The target is a C40 family peptidase from Flavobacteriaceae, possibly one domain of a longer protein, and the binder is a nanobody.

Target sequence: MELLAIANSYKDVPYKAGGTTRRGMDCSGLVYISFKKVGVQLPRSSSAMSVKGEKISLKKVQSGDLLFFDISRLEGGINHVGLVTSIDKGDIRFIHSTTSQGVIVSSMDETYWKEEFVIAKRIF

Starting nanobody: DVQLVESGGGSVQAGGSLRLSCAASGRISSIAYLAWFRQAPGKEREFVVAIVKRINSISYADSVKGRFTISVDNAKDTVYLQMNSLKPEDTAVYYCAAQRYSEYDGTIRFYWGLGTQVTVSS

Predicted complex (target, then binder):
């Protein structure tokens, strides 16, 4: 039961606020349940998760690290989280649950995600 | 790569105790995630307990809280699982597990032992 294999198994699960199941999950729900299955209890919200672990610069990010975002710089700061699944020649890819597409893999090379990025954290 | 070898399994009566050992190849102090999982016949492998050193966390499955204790002896490169107040439902093959990052490509790698049988009779 490996963390990345677990998280990837949720691809295409639709978005559901508060959800943690294959019927629907939100961004922190995906991360919460994936880590829970390997015995790591994280806080349920993305903002609370962001205070855990060691801060990692984007240059040093590895698979298994968490990426935190402040989408549209909305009130409350950090409001989104994804889990890094691979690094290929500097291209950081992460799995996350999005309101429009459910659970997908996105790239930090996309301007949108690069601009909304706040902090990366290493739990392991 | 890390090799993990479990020992200490056996048969006990309900209410008894066993202590499992997991010997690691290489230095266990450098391994950030150490865990025990178990698999009963006809069931999926399930989480028992994990240590995540970076966040100073030890987490137990609800079914074993208060009865099982994980510990680490860095000098001996060994992880232990003390199992007290054993129940028939604890019967399973117990696996030691570790995670570490590859220094070459940053890929997180998960390593399993071969397992040790624990049988608890009523």
């Amino acid at each position: 039961m490996e963390l990345l294999a677990i998280a990837n198994s949720y691809k295409d699960v639709p978005y559901k606020a508060g959800g943690t199941t294959r019927r629907g999950m939100d961004c922190s729900g995906l991360v919460y349940i994936s880590f829970k299955k390997v015995g790591v209890q994280l806080p349920r919200s993305s903002s609370a998760m962001s205070v855990k672990g060691e801060k990692i610069s984007l240059k040093k990010v590895q698979s298994g690290d968490l990426l935190f975002f402040d989408i549209s710089r909305l009130e409350g700061g950090i409001n989104h989280v994804g889990l890094v699944t691979s690094i290929d020649k500097g291209d950081i890819r992460f799995i996350h649950s999005t309101t429009s597409q459910g659970v997908i893999v996105s790239s930090m090379d996309e301007t949108y995600w690069k601009e909304e990025f706040v902090i990366a954290k290493r739990i392991f | 790569d890390v090799q993990l070898v479990e020992s200490g399994g056996g048969s006990v009566q309900a209410g008894g105790s066993l202590r499992l050992s997991c010997a690691a190849s290489g230095r266990i102090s450098s391994i950030a995630y150490l865990a025990w999982f178990r698999q009963a016949p006809g069931k999926e492998r399930e989480f028992v307990v994990a240590i995540v050193k970076r966040i100073n966390s030890i987490s137990y499955a609800d079914s074993v809280k208060g009865r099982f204790t994980i510990s680490v002896d860095n000098a001996k490169d060994t992880v232990y699982l003390q199992m007290n107040s054993l129940k028939p439902e604890d019967t399973a093959v117990y696996y030691c597990a570790a995670q570490r990052y590859s220094e070459y490509d940053g890929t997180i790698r998960f390593y399993w032992g071969l397992g040790t049988q624990v049988t608890v009779s009523s």

The site brings together both ends of the target chain, a helix-to-loop stretch around Val38, and loop residues near Glu54 and Ser63. Numbering runs sequentially along each chain, with no antibody scheme. All structures and binding effects here are computed, not measured, and may be mistaken. Each mutant is compared with the baseline, the best design so far, and every mutation is in the nanobody.

What does Y101E do? Tyr101, in CDR3, lies against the target's Gln62 and Arg122 and hydrogen-bonds to its Ser63 backbone.

Result: Predicted binding is weaker. Glu101 finds no lasting partner, and the binder's Ile108 loses its own hydrogen bond to Ser63, although some packing appears around target residues 38 to 40. Despite the positive Arg122 nearby, this spot seems to suit an uncharged side chain that can pack.

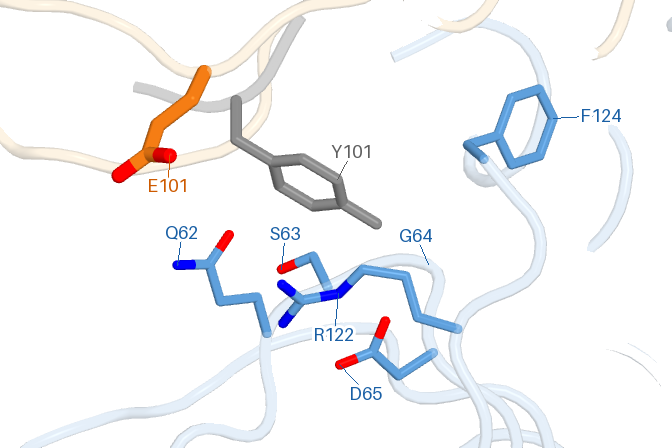
Y101E near the target's Gln62, Ser63 and Arg122, with the old side chain gray, the new one orange and target residues blue. Dashes in these pictures mark polar contacts in a single prediction; only those that persist from model to model count as bonds in the text.

How does Y33A fare? In CDR1, Tyr33 hydrogen-bonds to the backbone of the target's Val38 and packs against both Val38 and Phe124.

Result: Computed binding goes down. The nanobody sits differently, with Ala33 touching only Phe124. The tyrosine's ring and hydroxyl probably help set the orientation by tying two parts of the site together.

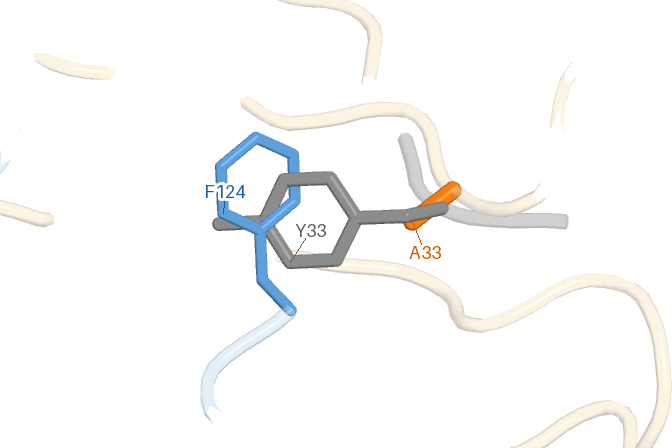
Y33A and the target's Phe124, with the old binder laid onto the new pose.

What follows from G106Y, at a CDR3 glycine that only grazes the target's Gln62?

Result: The mutant is far inferior by the score, and the model cannot place it reliably. The loop may need glycine's backbone freedom or lack room for a ring, but there are no dependable contacts to settle this.

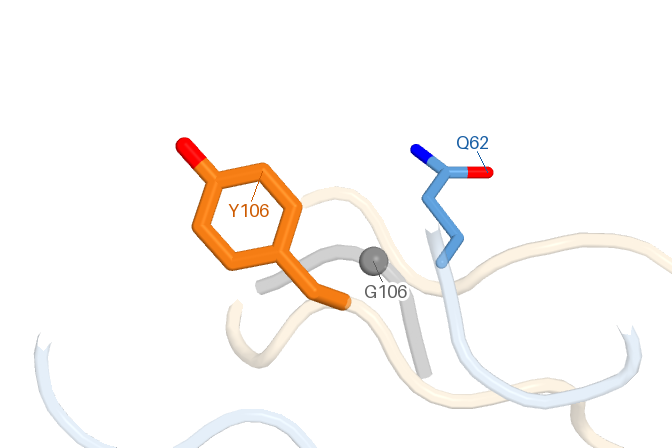
G106Y beside the target's Gln62.

And Y33L, which puts leucine in place of the tyrosine that contacts the target's Val38 and Phe124?

Result: Predicted binding is much weaker, and no trustworthy arrangement emerges. Leucine has neither a flat ring nor a hydroxyl, so hydrophobic character alone appears insufficient. Why it does worse than alanine is unclear.

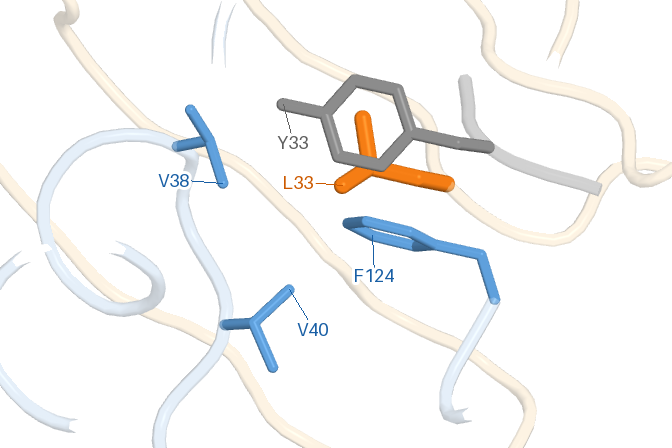
Y33L with the target's Val38, Val40 and Phe124.

What is the effect of I108V? Ile108, in CDR3, packs against the target's Phe124 and hydrogen-bonds through its backbone to Ser63.

Result: Computed binding drops sharply, and the docking becomes uncertain. Valine is only one carbon smaller, which suggests that this position depends on a closely matched nonpolar side chain.

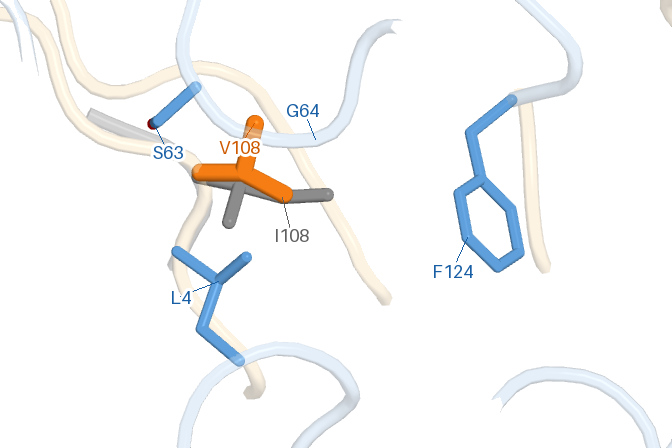
I108V among the target's Leu4, Ser63, Gly64 and Phe124.

What happens with Q99M, where the CDR3 glutamine rests on the target's Phe124?

Result: The modelled interaction gets much stronger, and Q99M enters the baseline. Met99 reaches Val38 as well as Phe124, while the binder's Ala32 gains contact with Phe124 and its Ala50 with Gly39. A flexible nonpolar chain probably suits this hydrophobic patch better than a polar amide does.

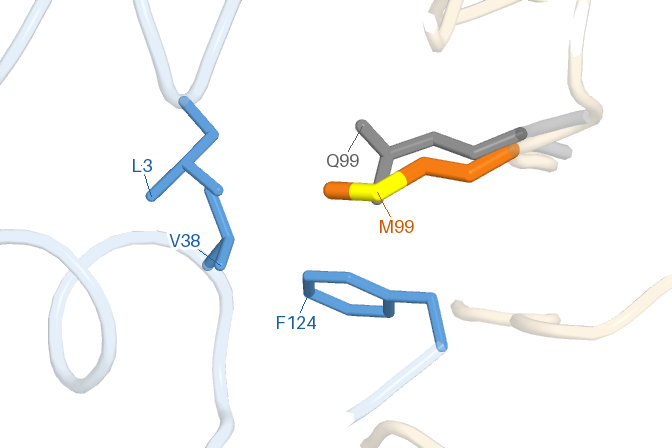
Q99M with the target's Leu3, Val38 and Phe124.

How does I108L compare? In this baseline, Ile108 packs against the target's Ser63 and Phe124 and retains its backbone hydrogen bond to Ser63.

Result: The mutation is predicted to boost binding and is carried forward. Leu108 preserves the hydrogen bond and the Phe124 contact. Elsewhere the binder's Phe110 picks up the target's Met1, while Ala50 leaves Gly39. Leucine has the same size as isoleucine but branches farther from the backbone, which may give an easier fit.

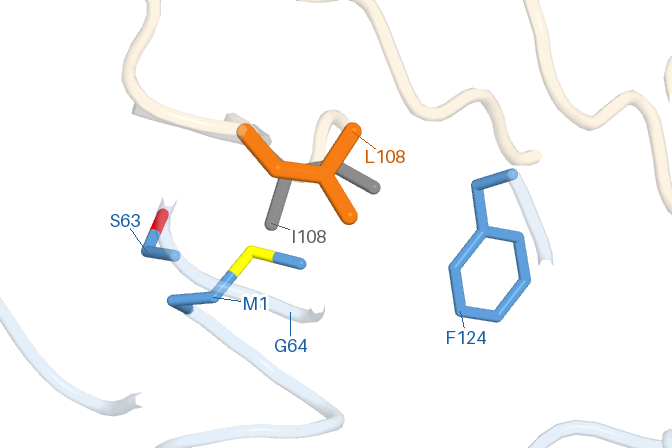
I108L with the target's Met1, Ser63, Gly64 and Phe124.

What does R54Y bring? Arg54, in CDR2, forms a salt bridge with the target's Glu54, hydrogen-bonds to the Phe124 backbone and packs along residues 122 to 124. It also lies near the like-charged Arg122.

Result: Predicted binding is far weaker. Tyr54 keeps the packing and hydrogen-bonds to Glu54, but the salt bridge and the bond to Phe124 are gone. The binder's Tyr101 also leaves Arg122 and Phe124, though it regains a bond to Ser63. Arginine's polar links apparently outweigh any repulsion from Arg122.

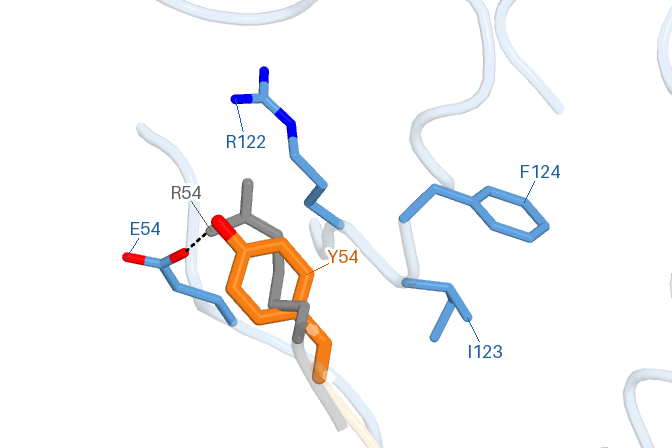
R54Y facing the target's Glu54, Arg122, Ile123 and Phe124.

Does S59A matter? This CDR2 serine just brushes the target's Gly39.

Result: Computed binding is essentially unchanged, and the baseline keeps its serine. Ala59 makes the same glancing contact, so the hydroxyl seems to add little in this design.

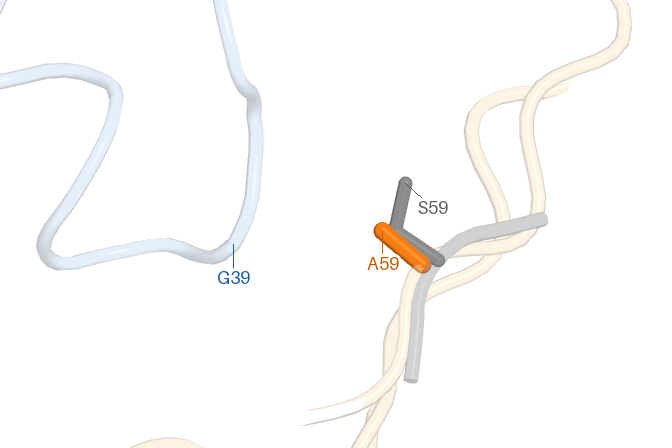
S59A next to the target's Gly39.

What about R54F, which replaces the arginine linking the target's Glu54 and Phe124 with a purely nonpolar ring?

Result: This mutant is inferior by the score. Phe54 touches only the target's Gly53 and Glu54, and the binder's Val52 and Ile55 both lose Ile123. Losing the charge and the backbone hydrogen bond is again the likely cost, although the contacts do not explain why phenylalanine suffers less than tyrosine.

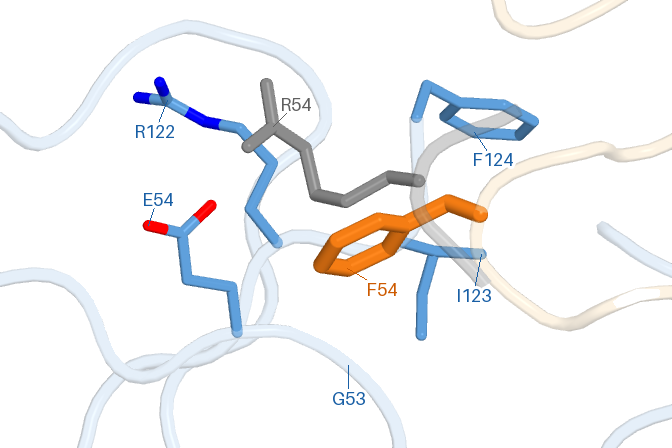
R54F with the target's Gly53, Glu54 and residues 122 to 124.

How does R54Y/G106A/L108E behave? In the baseline, Arg54 pairs with the target's Glu54, Gly106 skims Gln62, and Leu108 contacts Ser63 and Phe124.

Result: The modelled interaction gets much weaker, with no reliable placement of the nanobody. R54Y is already costly alone, and a carboxylate beside Phe124 is plausibly unfavorable too, but the three contributions cannot be separated.

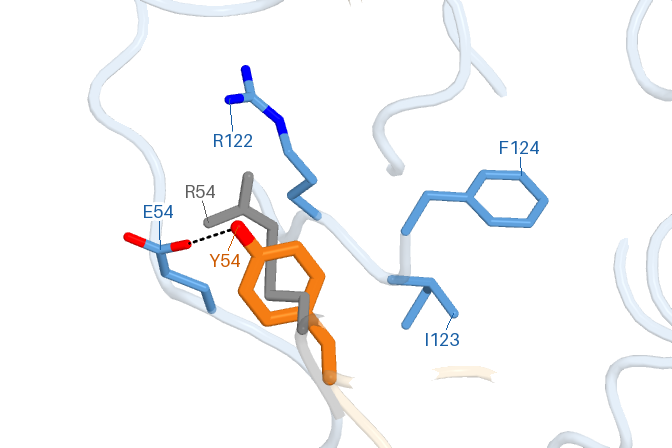
R54Y, from the triple mutant, with the target's Glu54, Arg122, Ile123 and Phe124.

What comes of Y33R, exchanging the tyrosine at the target's Val38 and Phe124 for a long, charged side chain?

Result: It is predicted to diminish binding greatly, and its position on the target is in doubt. Arginine can donate hydrogen bonds but would bring charge into nonpolar surroundings. Like alanine and leucine, it lacks the combination of ring and hydroxyl that seems to count here.

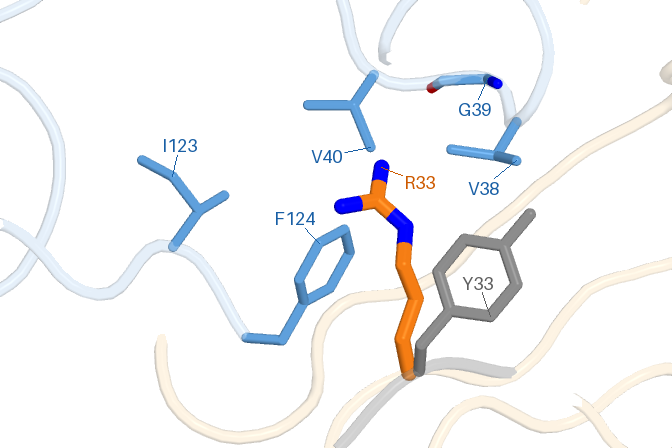
Y33R near the target's Val38, Val40 and Phe124, with the mutant laid onto the earlier design's pose.

Where does Y101W lead? Tyr101 now packs against the target's Gln62, Arg122 and Phe124.

Result: Predicted binding stays about level, and the mutation is not adopted. Trp101 keeps all three contacts and adds a hydrogen bond to the Phe124 backbone, while the binder's Ile55 loses Ile123. The larger ring is tolerated, with gain and loss perhaps cancelling.

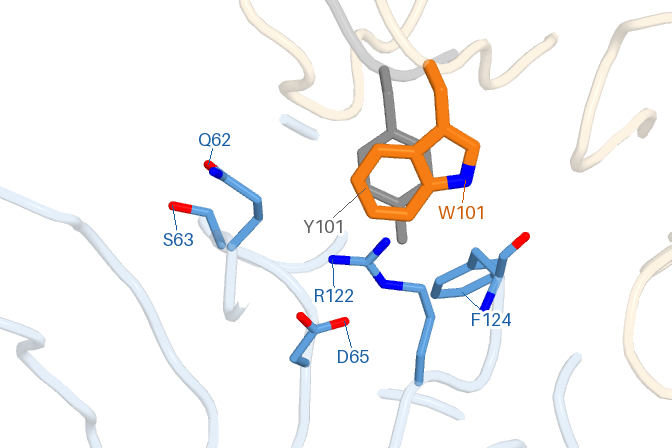
Y101W with the target's Gln62, Arg122 and Phe124.

What does I55L/N56D/Y101I do? In CDR2, Ile55 touches the target's Ile123 and Asn56 has no stable partner, while Tyr101 lies on Gln62, Arg122 and Phe124.

Result: The mutant is superior by the score, and all three mutations join the baseline. Leu55 reaches Leu42 and Lys52 as well as Ile123, Asp56 still has no steady contact, and Ile101 packs against Gln62 and Ser63. The binder's Tyr33 and Val52 gain Val40, and its Phe37 gains Met1, while Val52 leaves Ile123 and Phe124 and Arg54 packs less on Phe124. Broader nonpolar coverage may explain the gain, but no single mutation can be credited.

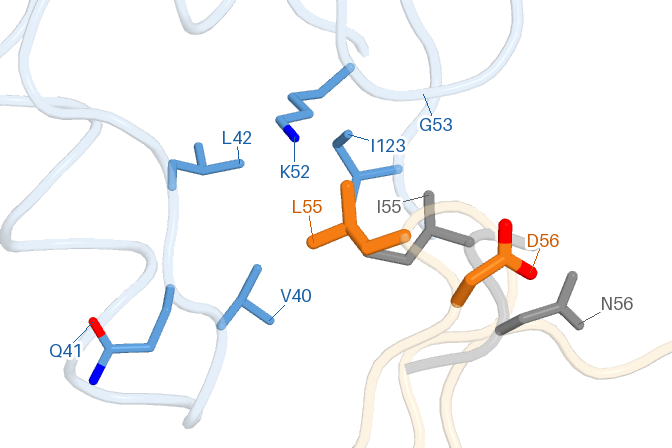
I55L/N56D with the target's Val40, Leu42, Lys52 and Ile123.

What changes with M99I, given that Met99 spans the target's Val38 and Phe124?

Result: Computed binding goes down. Ile99 holds Phe124 but misses Val38, and a new contact between the binder's Trp112 and the target's Met1 does not make up for it. Glutamine also misses Val38, suggesting that the position needs reach as well as nonpolar character.

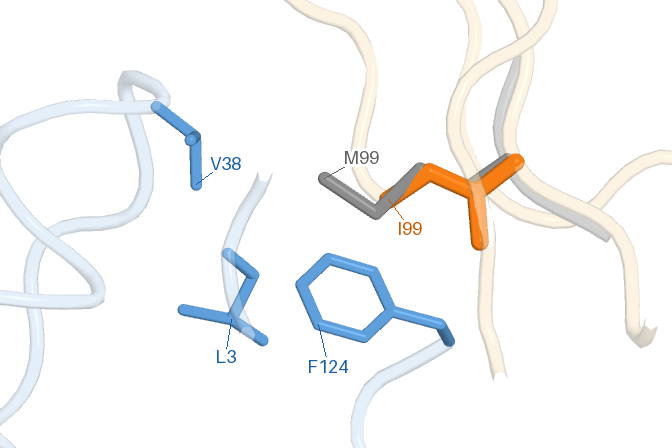
M99I with the target's Leu3, Val38 and Phe124.

How does L108F turn out? Leu108 now nestles against the target's Ser63, Gly64 and Phe124, with its backbone bonded to Ser63.

Result: The modelled interaction is much weaker. Phe108 keeps those same contacts, but the binder's Tyr33 and Val52 lose Val40, and Leu55 loses Leu42. Arg54 gains packing on the target's Glu54, and Trp112 on Met1. The bulkier ring may shift the nanobody enough to loosen another part of the interface.

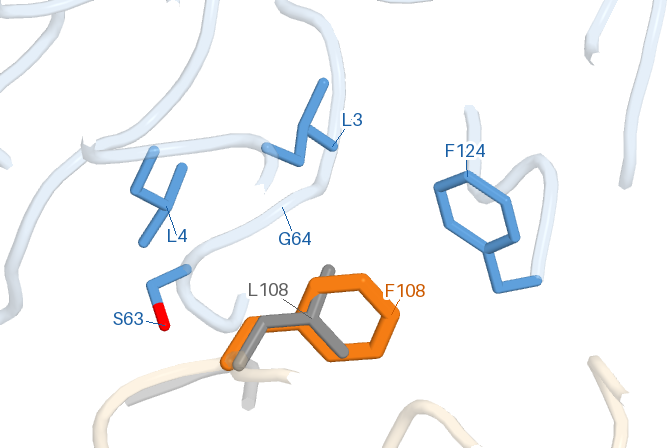
L108F among the target's Leu3, Leu4, Ser63, Gly64 and Phe124.

And L108N, which places a polar side chain of similar shape where leucine meets the target's Ser63, Gly64 and Phe124?

Result: Predicted binding falls steeply. Asn108 adds a hydrogen bond to the Ser63 backbone but lets go of Gly64 and Phe124. The binder's Met99 also loses Val38, Leu55 loses Leu42, and Phe37 loses Met1. The extra hydrogen bond seems a poor trade for nonpolar packing.

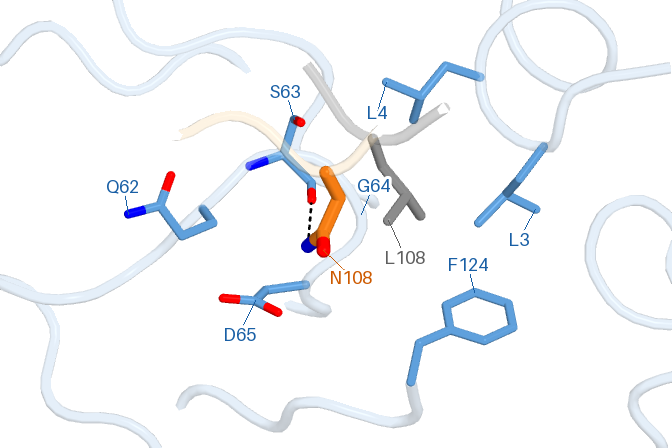
L108N with the target's Ser63, Gly64 and Phe124.

The best design overall carries I55L/N56D/Q99M/Y101I/I108L. Its predicted binding is far stronger than that of the starting nanobody, and its interface is modelled with confidence.

Final nanobody: DVQLVESGGGSVQAGGSLRLSCAASGRISSIAYLAWFRQAPGKEREFVVAIVKRLDSISYADSVKGRFTISVDNAKDTVYLQMNSLKPEDTAVYYCAAMRISEYDGTLRFYWGLGTQVTVSS

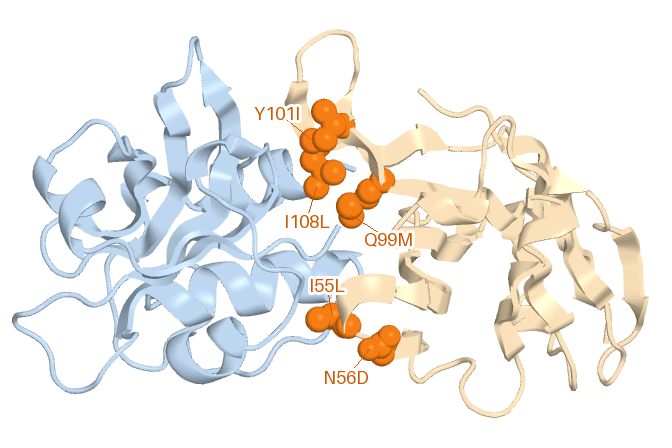
The whole final complex, with the target pale blue, the binder pale orange and side chains that differ from the start as orange spheres.

The predictions favor a binder that surrounds the target's Phe124 and Val38 with well-fitted nonpolar side chains and secures them with a few polar links. On the nanobody, position 33 prefers tyrosine, whose ring packs while its hydroxyl can reach the Val38 backbone. Position 99 does best with long, flexible methionine, and position 108 with leucine, since smaller, bulkier and polar replacements all lose heavily. Position 54 prefers arginine, joining the target's Glu54 to the Phe124 backbone. The binder's Phe47 and Phe110 extend the interface over the target's Gly39 and its N-terminus.

There is more latitude at binder position 59, where serine and alanine are comparable, and at 101, where tyrosine and tryptophan are. Leu55, Asp56 and Ile101 are supported only as a set. The predictions argue against glutamate at 101, a bulky replacement for Gly106, aromatic rings at 54, and giving up either Tyr33 or the snug nonpolar fit against the target's Phe124.